# Substitutions in a minibinder designed against a ParE toxin

Target sequence: MGFTYRTEPQFDKNFKRLTKKGKGLKERVLSKIEDICTDPRIGKPLRNELRGMLRAHIGSYVIIYAIIGNEIVFMNFDHHDFVYN

Starting binder sequence: DKEIIKIFKEQIKKIIKKAKKKPGGKLSSKEIKELARELMKKLKKYLKTPEGKKKVKKAIQKFAQLVVESKALSNNKNDIIKFLMFFSDFLHQ

Modelled complex:
Amino acid sequence: MGFTYRTEPQFDKNFKRLTKKGKGLKERVLSKIEDICTDPRIGKPLRNELRGMLRAHIGSYVIIYAIIGNEIVFMNFDHHDFVYN
Amino acid sequence: DKEIIKIFKEQIKKIIKKAKKKPGGKLSSKEIKELARELMKKLKKYLKTPEGKKKVKKAIQKFAQLVVESKALSNNKNDIIKFLMFFSDFLHQ
């Protein structure tokens, strides 16, 4: 019934790197993933021209994801200053 | 429009080809931004009119959807997404 998900290598790499310092951010990211899989519409489209891809904020960090059928693909995670750079 | 689509395809092929030459299989953000600026130049004549600009925007939408859905582009997905975002940003400047 709900959405399944998978993560891509860029998401995994950045998640590991950025959550090394403490468990607080890690738990917030995992909670946000759960929220997105429950209701993917909580995020906003990246750009009007890129409607298949969405973003959700965790403080100063951003998760980039796409909806493909009944699957959520988590593509990137980084500080908002760097997630598009 | 066939020509606009062809120009986008060629630029995306260039991204893939350049990324293959990298040890990690990825381009820097600077390299991707430069490739987006090249696309702006290649599409200059289409961007002079509202009709051409609309067609270019539709091409962005098409390739954004393709990169999300395509297995063939999966290894270059992040580079192509960055490319499309930089190009979209330049288009709106």

The target is the ParE toxin of the type II toxin-antitoxin system parDE from Candidatus Argoarchaeum ethanivorans. The 93-residue binder meets it mainly through helices 3 and 4. On the target, the site includes a hydrophobic patch formed by Met53 and the strand residues Ala66, Ile68 and Met75. A target loop from Leu46 to Arg51 mixes leucines with charged side chains, while Arg6, Glu8, Gln10, Tyr84 and Asn85 lie toward the chain's ends.

All structures and effects on binding described here are computational estimates, and none has been tested by experiment. Each mutant is made from, and compared with, the parent sequence, meaning the best design up to that point.

## 1. A64F

Ala64, in binder helix 3, rests against target Leu50. Replacing it with phenylalanine is predicted to weaken binding, and alanine is kept. The mutant cannot be placed reliably on the target, so its contacts are unknown. The ring may need more room than this position offers.

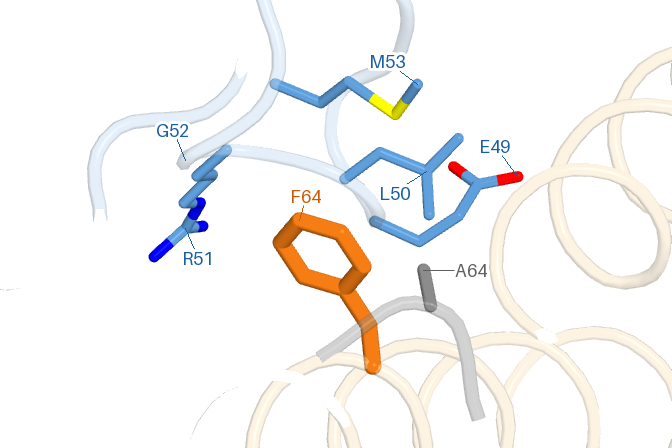
A64F near target Glu49, Leu50 and Met53, with the old side chain in gray, the new one in orange and target residues in blue. Here and below, any dashes link polar atoms that lie close in one sampled model; the description keeps to bonds found in a majority of the models.

## 2. A64H+I81W

Binder Ala64, beside target Leu50, becomes histidine, while Ile81 in helix 4, which contacts target Met53 and Met75, becomes tryptophan. Predicted binding is greatly reduced, and the pair is discarded. Again the model gives no dependable arrangement of the complex. Crowding by the larger side chains is plausible, but their separate effects are unknown.

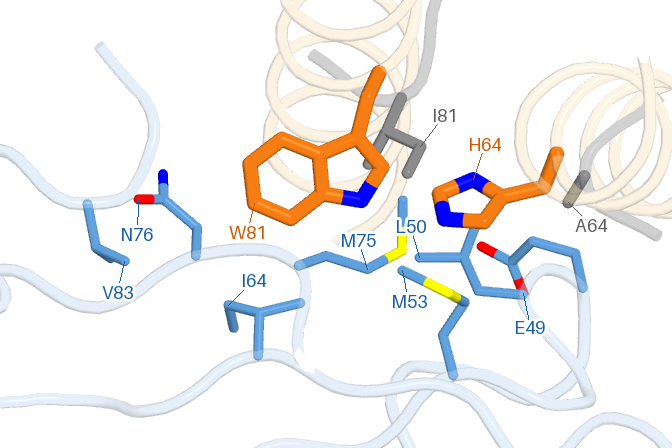
A64H+I81W with target Leu50, Met53 and Met75 among the surrounding residues.

## 3. S88E

Ser88 in binder helix 4 forms a hydrogen bond to target Glu49. Glutamate here is predicted to be neutral, so serine stays. Glu88 lies against target Arg47 and Glu49 and hydrogen-bonds to the backbone of Asn48 and Glu49, gains that repulsion from Glu49 may offset. Binder Gln61 also replaces His92 as a hydrogen-bond partner of Glu49.

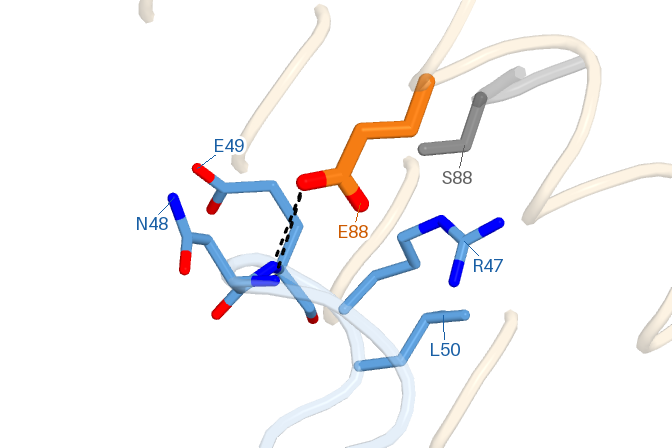
S88E beside target Arg47, Asn48, Glu49 and Leu50.

## 4. N75W

Asn75 sits in the binder loop between helices 3 and 4 and makes no consistent contact with the target. Tryptophan is predicted to strengthen binding greatly, and this mutant becomes the parent sequence. Trp75 lies against target Pro9, Gln10 and Lys13. Elsewhere, target Met75 trades binder Ile81 for Val68, and binder Glu69 and Asp89 gain packing against target Ile68 and Arg47, respectively. The benefit probably comes from the broad indole ring covering surface that asparagine leaves unused, since proline is a good partner for aromatic rings.

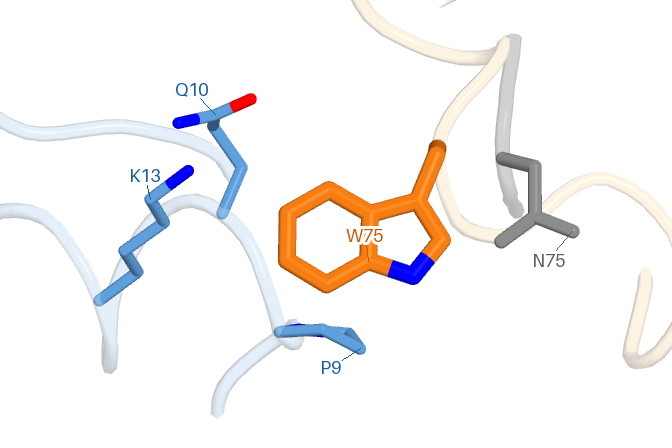
N75W with target Pro9, Gln10 and Lys13, the previous binder superimposed on the new pose.

## 5. Q61F

Gln61 in binder helix 3 contacts target Glu49. With phenylalanine in its place, predicted binding is unchanged, and glutamine remains. The ring meets target Arg51 instead, apparently exchanging one contact for another of similar value.

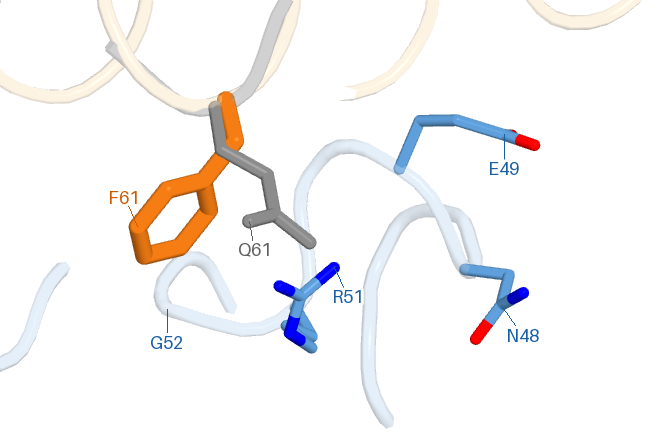
Q61F near target Asn48, Glu49, Arg51 and Gly52.

## 6. N78S

Asn78 in binder helix 4 touches and hydrogen-bonds to target Asn76. Shortening it to serine is predicted to be neutral and is not carried forward. Ser78 touches and bonds to target Gln10, while binder Ile81 regains target Met75 and binder Asp89 loses its packing against target Arg47. Either small polar residue seems able to find a partner here.

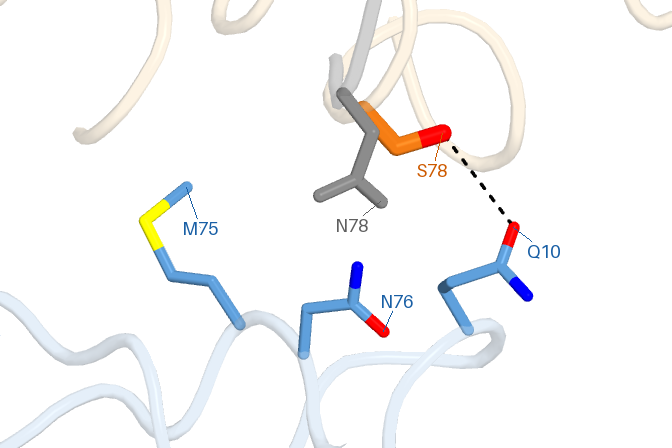
N78S with target Gln10, Met75 and Asn76.

## 7. V68I

Val68 in binder helix 3 nestles among target Met53, Ala66, Ile68, Val73 and Met75, and its backbone hydrogen-bonds to target Arg6. Isoleucine leaves predicted binding unchanged, so valine is retained. The new side chain keeps target Met53, Ala66 and Ile68 and adds Gly52, but gives up the other contacts. The patch appears to accept either branched hydrophobic residue.

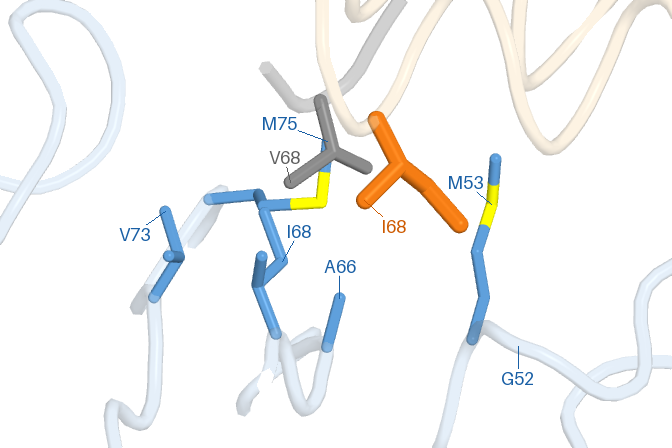
V68I among target Gly52, Met53, Ala66, Ile68, Val73 and Met75.

## 8. E69R+H92N

Glu69 in binder helix 3 contacts target Ile68, while His92 in helix 4 both touches and hydrogen-bonds to target Glu49. Changing them to arginine and asparagine is predicted to be beneficial, and both substitutions enter the parent sequence. Arg69 still meets Ile68, and Asn92 keeps the hydrogen bond. Target Asn85 gains packing from binder Ser29 but loses a backbone bond to binder Lys82. These modest shifts do not explain the gain, and neither substitution can be credited alone.

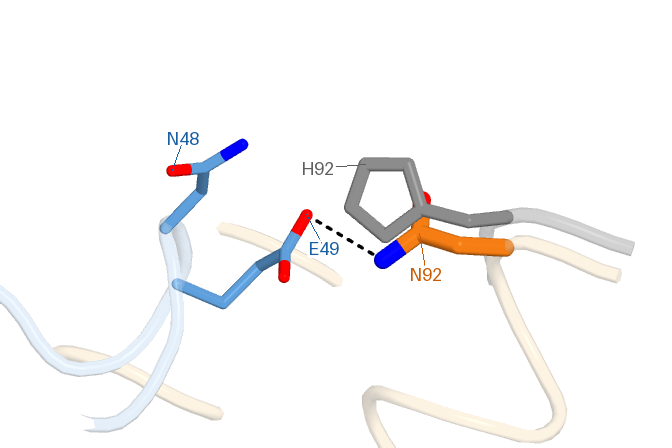
H92N beside target Asn48 and Glu49.

## 9. S74A

Binder Ser74, next to Trp75 in the loop, only grazes target Glu8 and Pro9. Alanine is predicted to be deleterious and is not adopted. It makes the same faint contacts, leaving the loss unexplained, although the serine hydroxyl might help shape the loop.

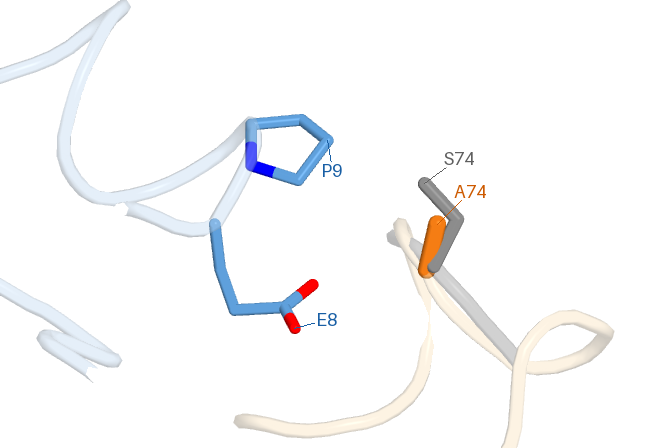
S74A near target Glu8 and Pro9.

## 10. N92Y

Asn92, near the end of binder helix 4, hydrogen-bonds to target Glu49. Substituting tyrosine is predicted to weaken binding sharply, and asparagine stays. Tyr92 bonds to and leans on Glu49, yet binder Lys57 loses its salt bridge to that residue. Binder Ile60 and Ser29 also lose packing against target Leu50 and Asn85, respectively. Tyrosine, longer than histidine or asparagine, may fit only by shifting the binder.

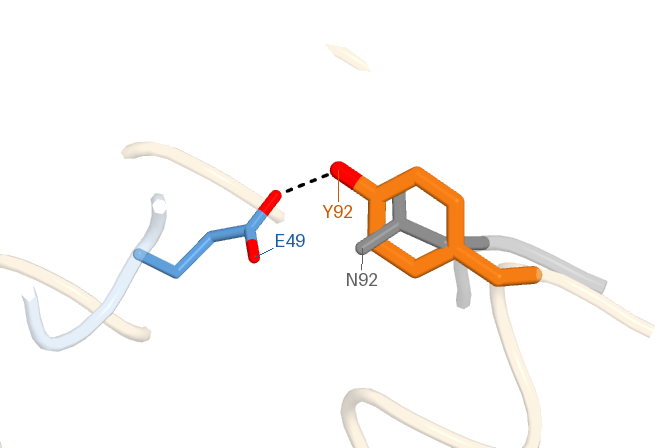
N92Y with target Glu49.

## 11. M85Q

Met85 in binder helix 4 lies against target Leu46, Arg47 and Tyr84. Predicted binding is improved with glutamine, which joins the parent sequence. Gln85 contacts target Arg47 and Leu50 and hydrogen-bonds to the Arg47 backbone. An amide may suit this loop because it can pair with exposed backbone groups. Binder Gln61 and Asn92 also gain packing against target Glu49 and Asn48, respectively. The contacts lost with N92Y disappear here too, so their loss alone is unlikely to explain that earlier result.

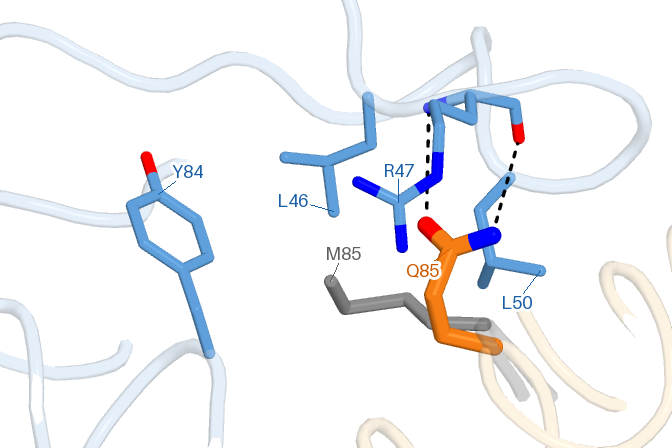
M85Q among target Leu46, Arg47, Leu50 and Tyr84.

## 12. V67L

Val67 in binder helix 3 has no persistent target contact. Leucine is predicted to be strongly deleterious, and valine is kept. Leu67 just brushes target Met75, while binder Asn78 moves its hydrogen bond from the Met75 backbone to target Asn76. This hardly accounts for so large an effect, and disturbed packing within the binder is one possibility.

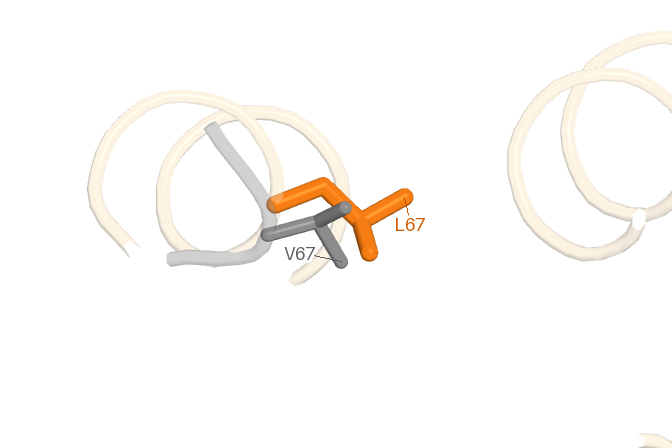
V67L, with no target residue near enough to be drawn.

## 13. V68A

Binder Val68 now covers target Met53, Ala66, Ile68 and Met75. Trimming it to alanine reduces predicted binding, and the parent sequence stands. Ala68 scarcely reaches the patch, although binder Ile81 picks up Met75. Together with V68I, this suggests that the position needs at least the nonpolar bulk of valine.

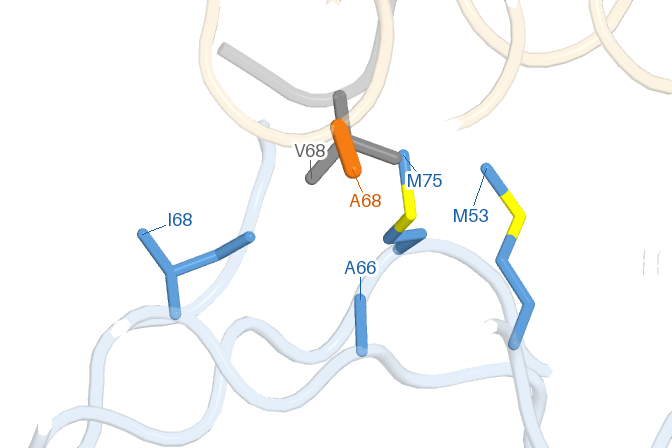
V68A facing target Met53, Ala66, Ile68 and Met75.

## 14. S29N+K71R

Ser29 in binder helix 2 hydrogen-bonds to the backbone of target Asn85, and binder loop residue Lys71 sits near the similarly charged target Arg6. The change to asparagine and arginine is predicted to weaken binding and is set aside. Asn29 loses the hydrogen bond and only skims Asn85, while Arg71 remains close to Arg6. Binder Trp75 regains contact with target Lys13. The missing bond is a possible cause, though this mutant alone cannot separate the substitutions.

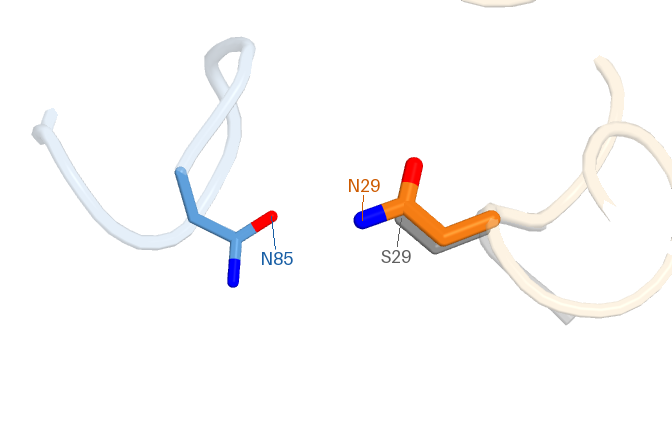
S29N near target Asn85.

## 15. K71R

Binder Lys71, near target Arg6, now becomes arginine on its own. The substitution is predicted to be neutral, and lysine is retained. The positive charges remain neighbors, and binder Ser29 gains packing against target Asn85. This points to S29N as the likely liability in the preceding pair, perhaps because serine better fits the distance to the target backbone.

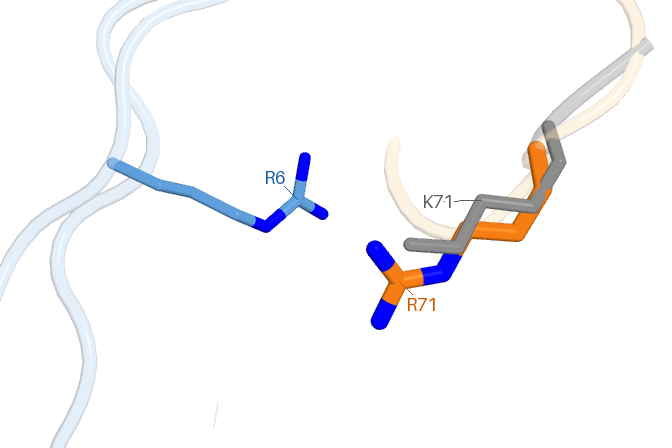
K71R beside target Arg6.

## 16. K26Q+V68A

Binder loop residue Lys26, in marginal contact with target Asp78, becomes glutamine, while Val68 on the target's hydrophobic patch becomes alanine. Predicted binding is greatly reduced, and neither change is kept. Gln26 grazes target Gln10, and Ala68 again falls short of the patch. New contacts from binder Lys71 to target Arg6 and binder Leu73 to target Pro9 evidently do not compensate. Lost hydrophobic packing probably contributes, although V68A alone costs less.

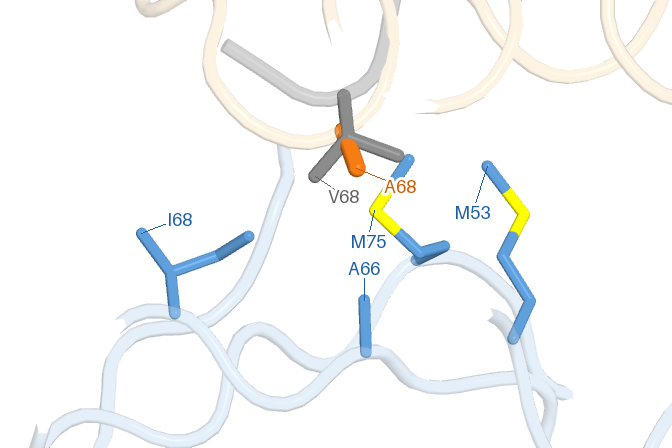
V68A in the double mutant, with target Met53, Ala66, Ile68 and Met75.

## 17. N76Y

Binder Asn76, at the start of helix 4, has no regular partner on the target. Predicted binding is unchanged with tyrosine, so asparagine stays. Tyr76 likewise finds no partner, suggesting that an aromatic ring adds little unless it reaches the target. Binder Gln85 loses its bond to the target Arg47 backbone, while binder Lys26 bonds to target Gln10 and binder Trp75 touches target Lys13.

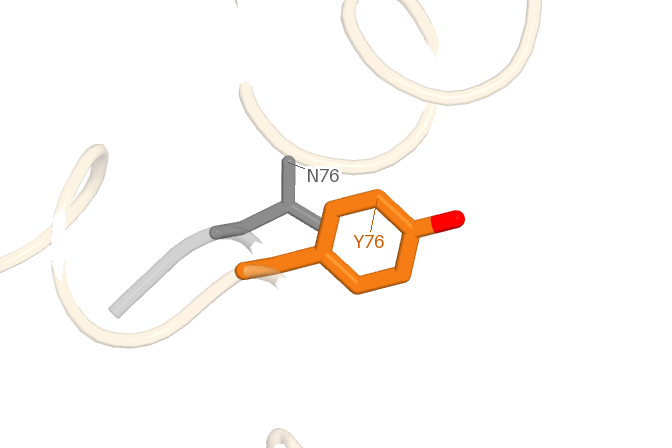
N76Y, with no target residue close enough to appear.

## 18. K26Q

Binder Lys26, which lightly touches target Asp78, is changed to glutamine alone. This is predicted to be deleterious, and lysine is kept. Gln26 makes only glancing contact with target Gln10. Binder Gln85 loses both its hydrogen bond and its packing with target Arg47, though binder Ile81 gains target Met75. Removing a positive charge near Asp78 may cost some attraction, which would also fit the larger loss with K26Q+V68A.

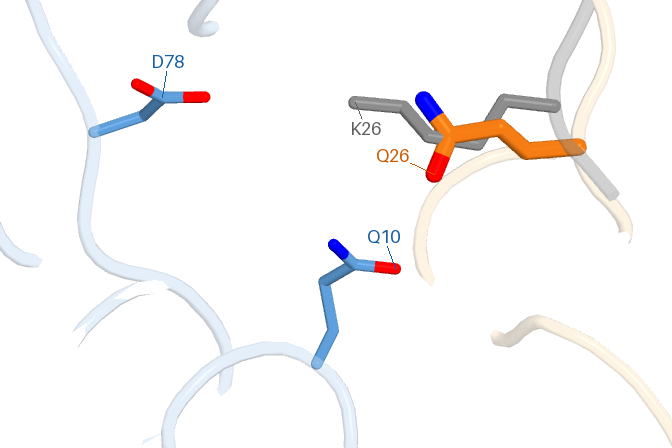
K26Q with target Gln10 and Asp78.

## The final design and what the target favors

The best design carries E69R+N75W+M85Q+H92N, and its predicted binding is greatly improved over the start, with a confidently modeled interface.

Final binder sequence: DKEIIKIFKEQIKKIIKKAKKKPGGKLSSKEIKELARELMKKLKKYLKTPEGKKKVKKAIQKFAQLVVRSKALSWNKNDIIKFLQFFSDFLNQ

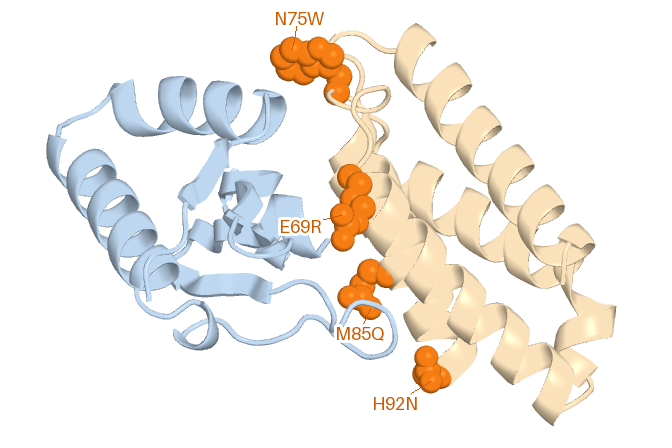
The final complex, with the target in pale blue, the binder in pale orange and side chains that differ from the start as orange spheres.

The predictions favor nonpolar cover in two places. Binder position 68 takes valine or isoleucine against the patch around target Met53, with binder Ile81 alongside. Tryptophan at binder position 75, the source of the largest predicted gain, lies on target Pro9.

Along the target loop from Arg47 to Leu50, the predictions favor mostly polar partners. Binder Gln85 bonds to the Arg47 backbone, Asp89 forms a salt bridge with its side chain, and Ser88 and Asn92 bond to target Glu49, while binder Leu84 covers target Leu50. Asn92 is preferred to histidine in combination with Arg69, the only setting in which they are compared. At the edges, binder Lys77 pairs with target Glu8, and binder Ser29 and Lys82 bond to the backbone of target Asn85.

On the binder, the substitutions tried singly at positions 61, 71, 76, 78 and 88 make little predicted difference. The predictions disfavor phenylalanine at 64, histidine at 64 combined with tryptophan at 81, leucine at 67, tyrosine at 92, alanine at 68 or 74, glutamine at 26 and probably asparagine at 29. They thus favor keeping Lys26, Val67 and Ser74, even though these residues make little direct contact with the target.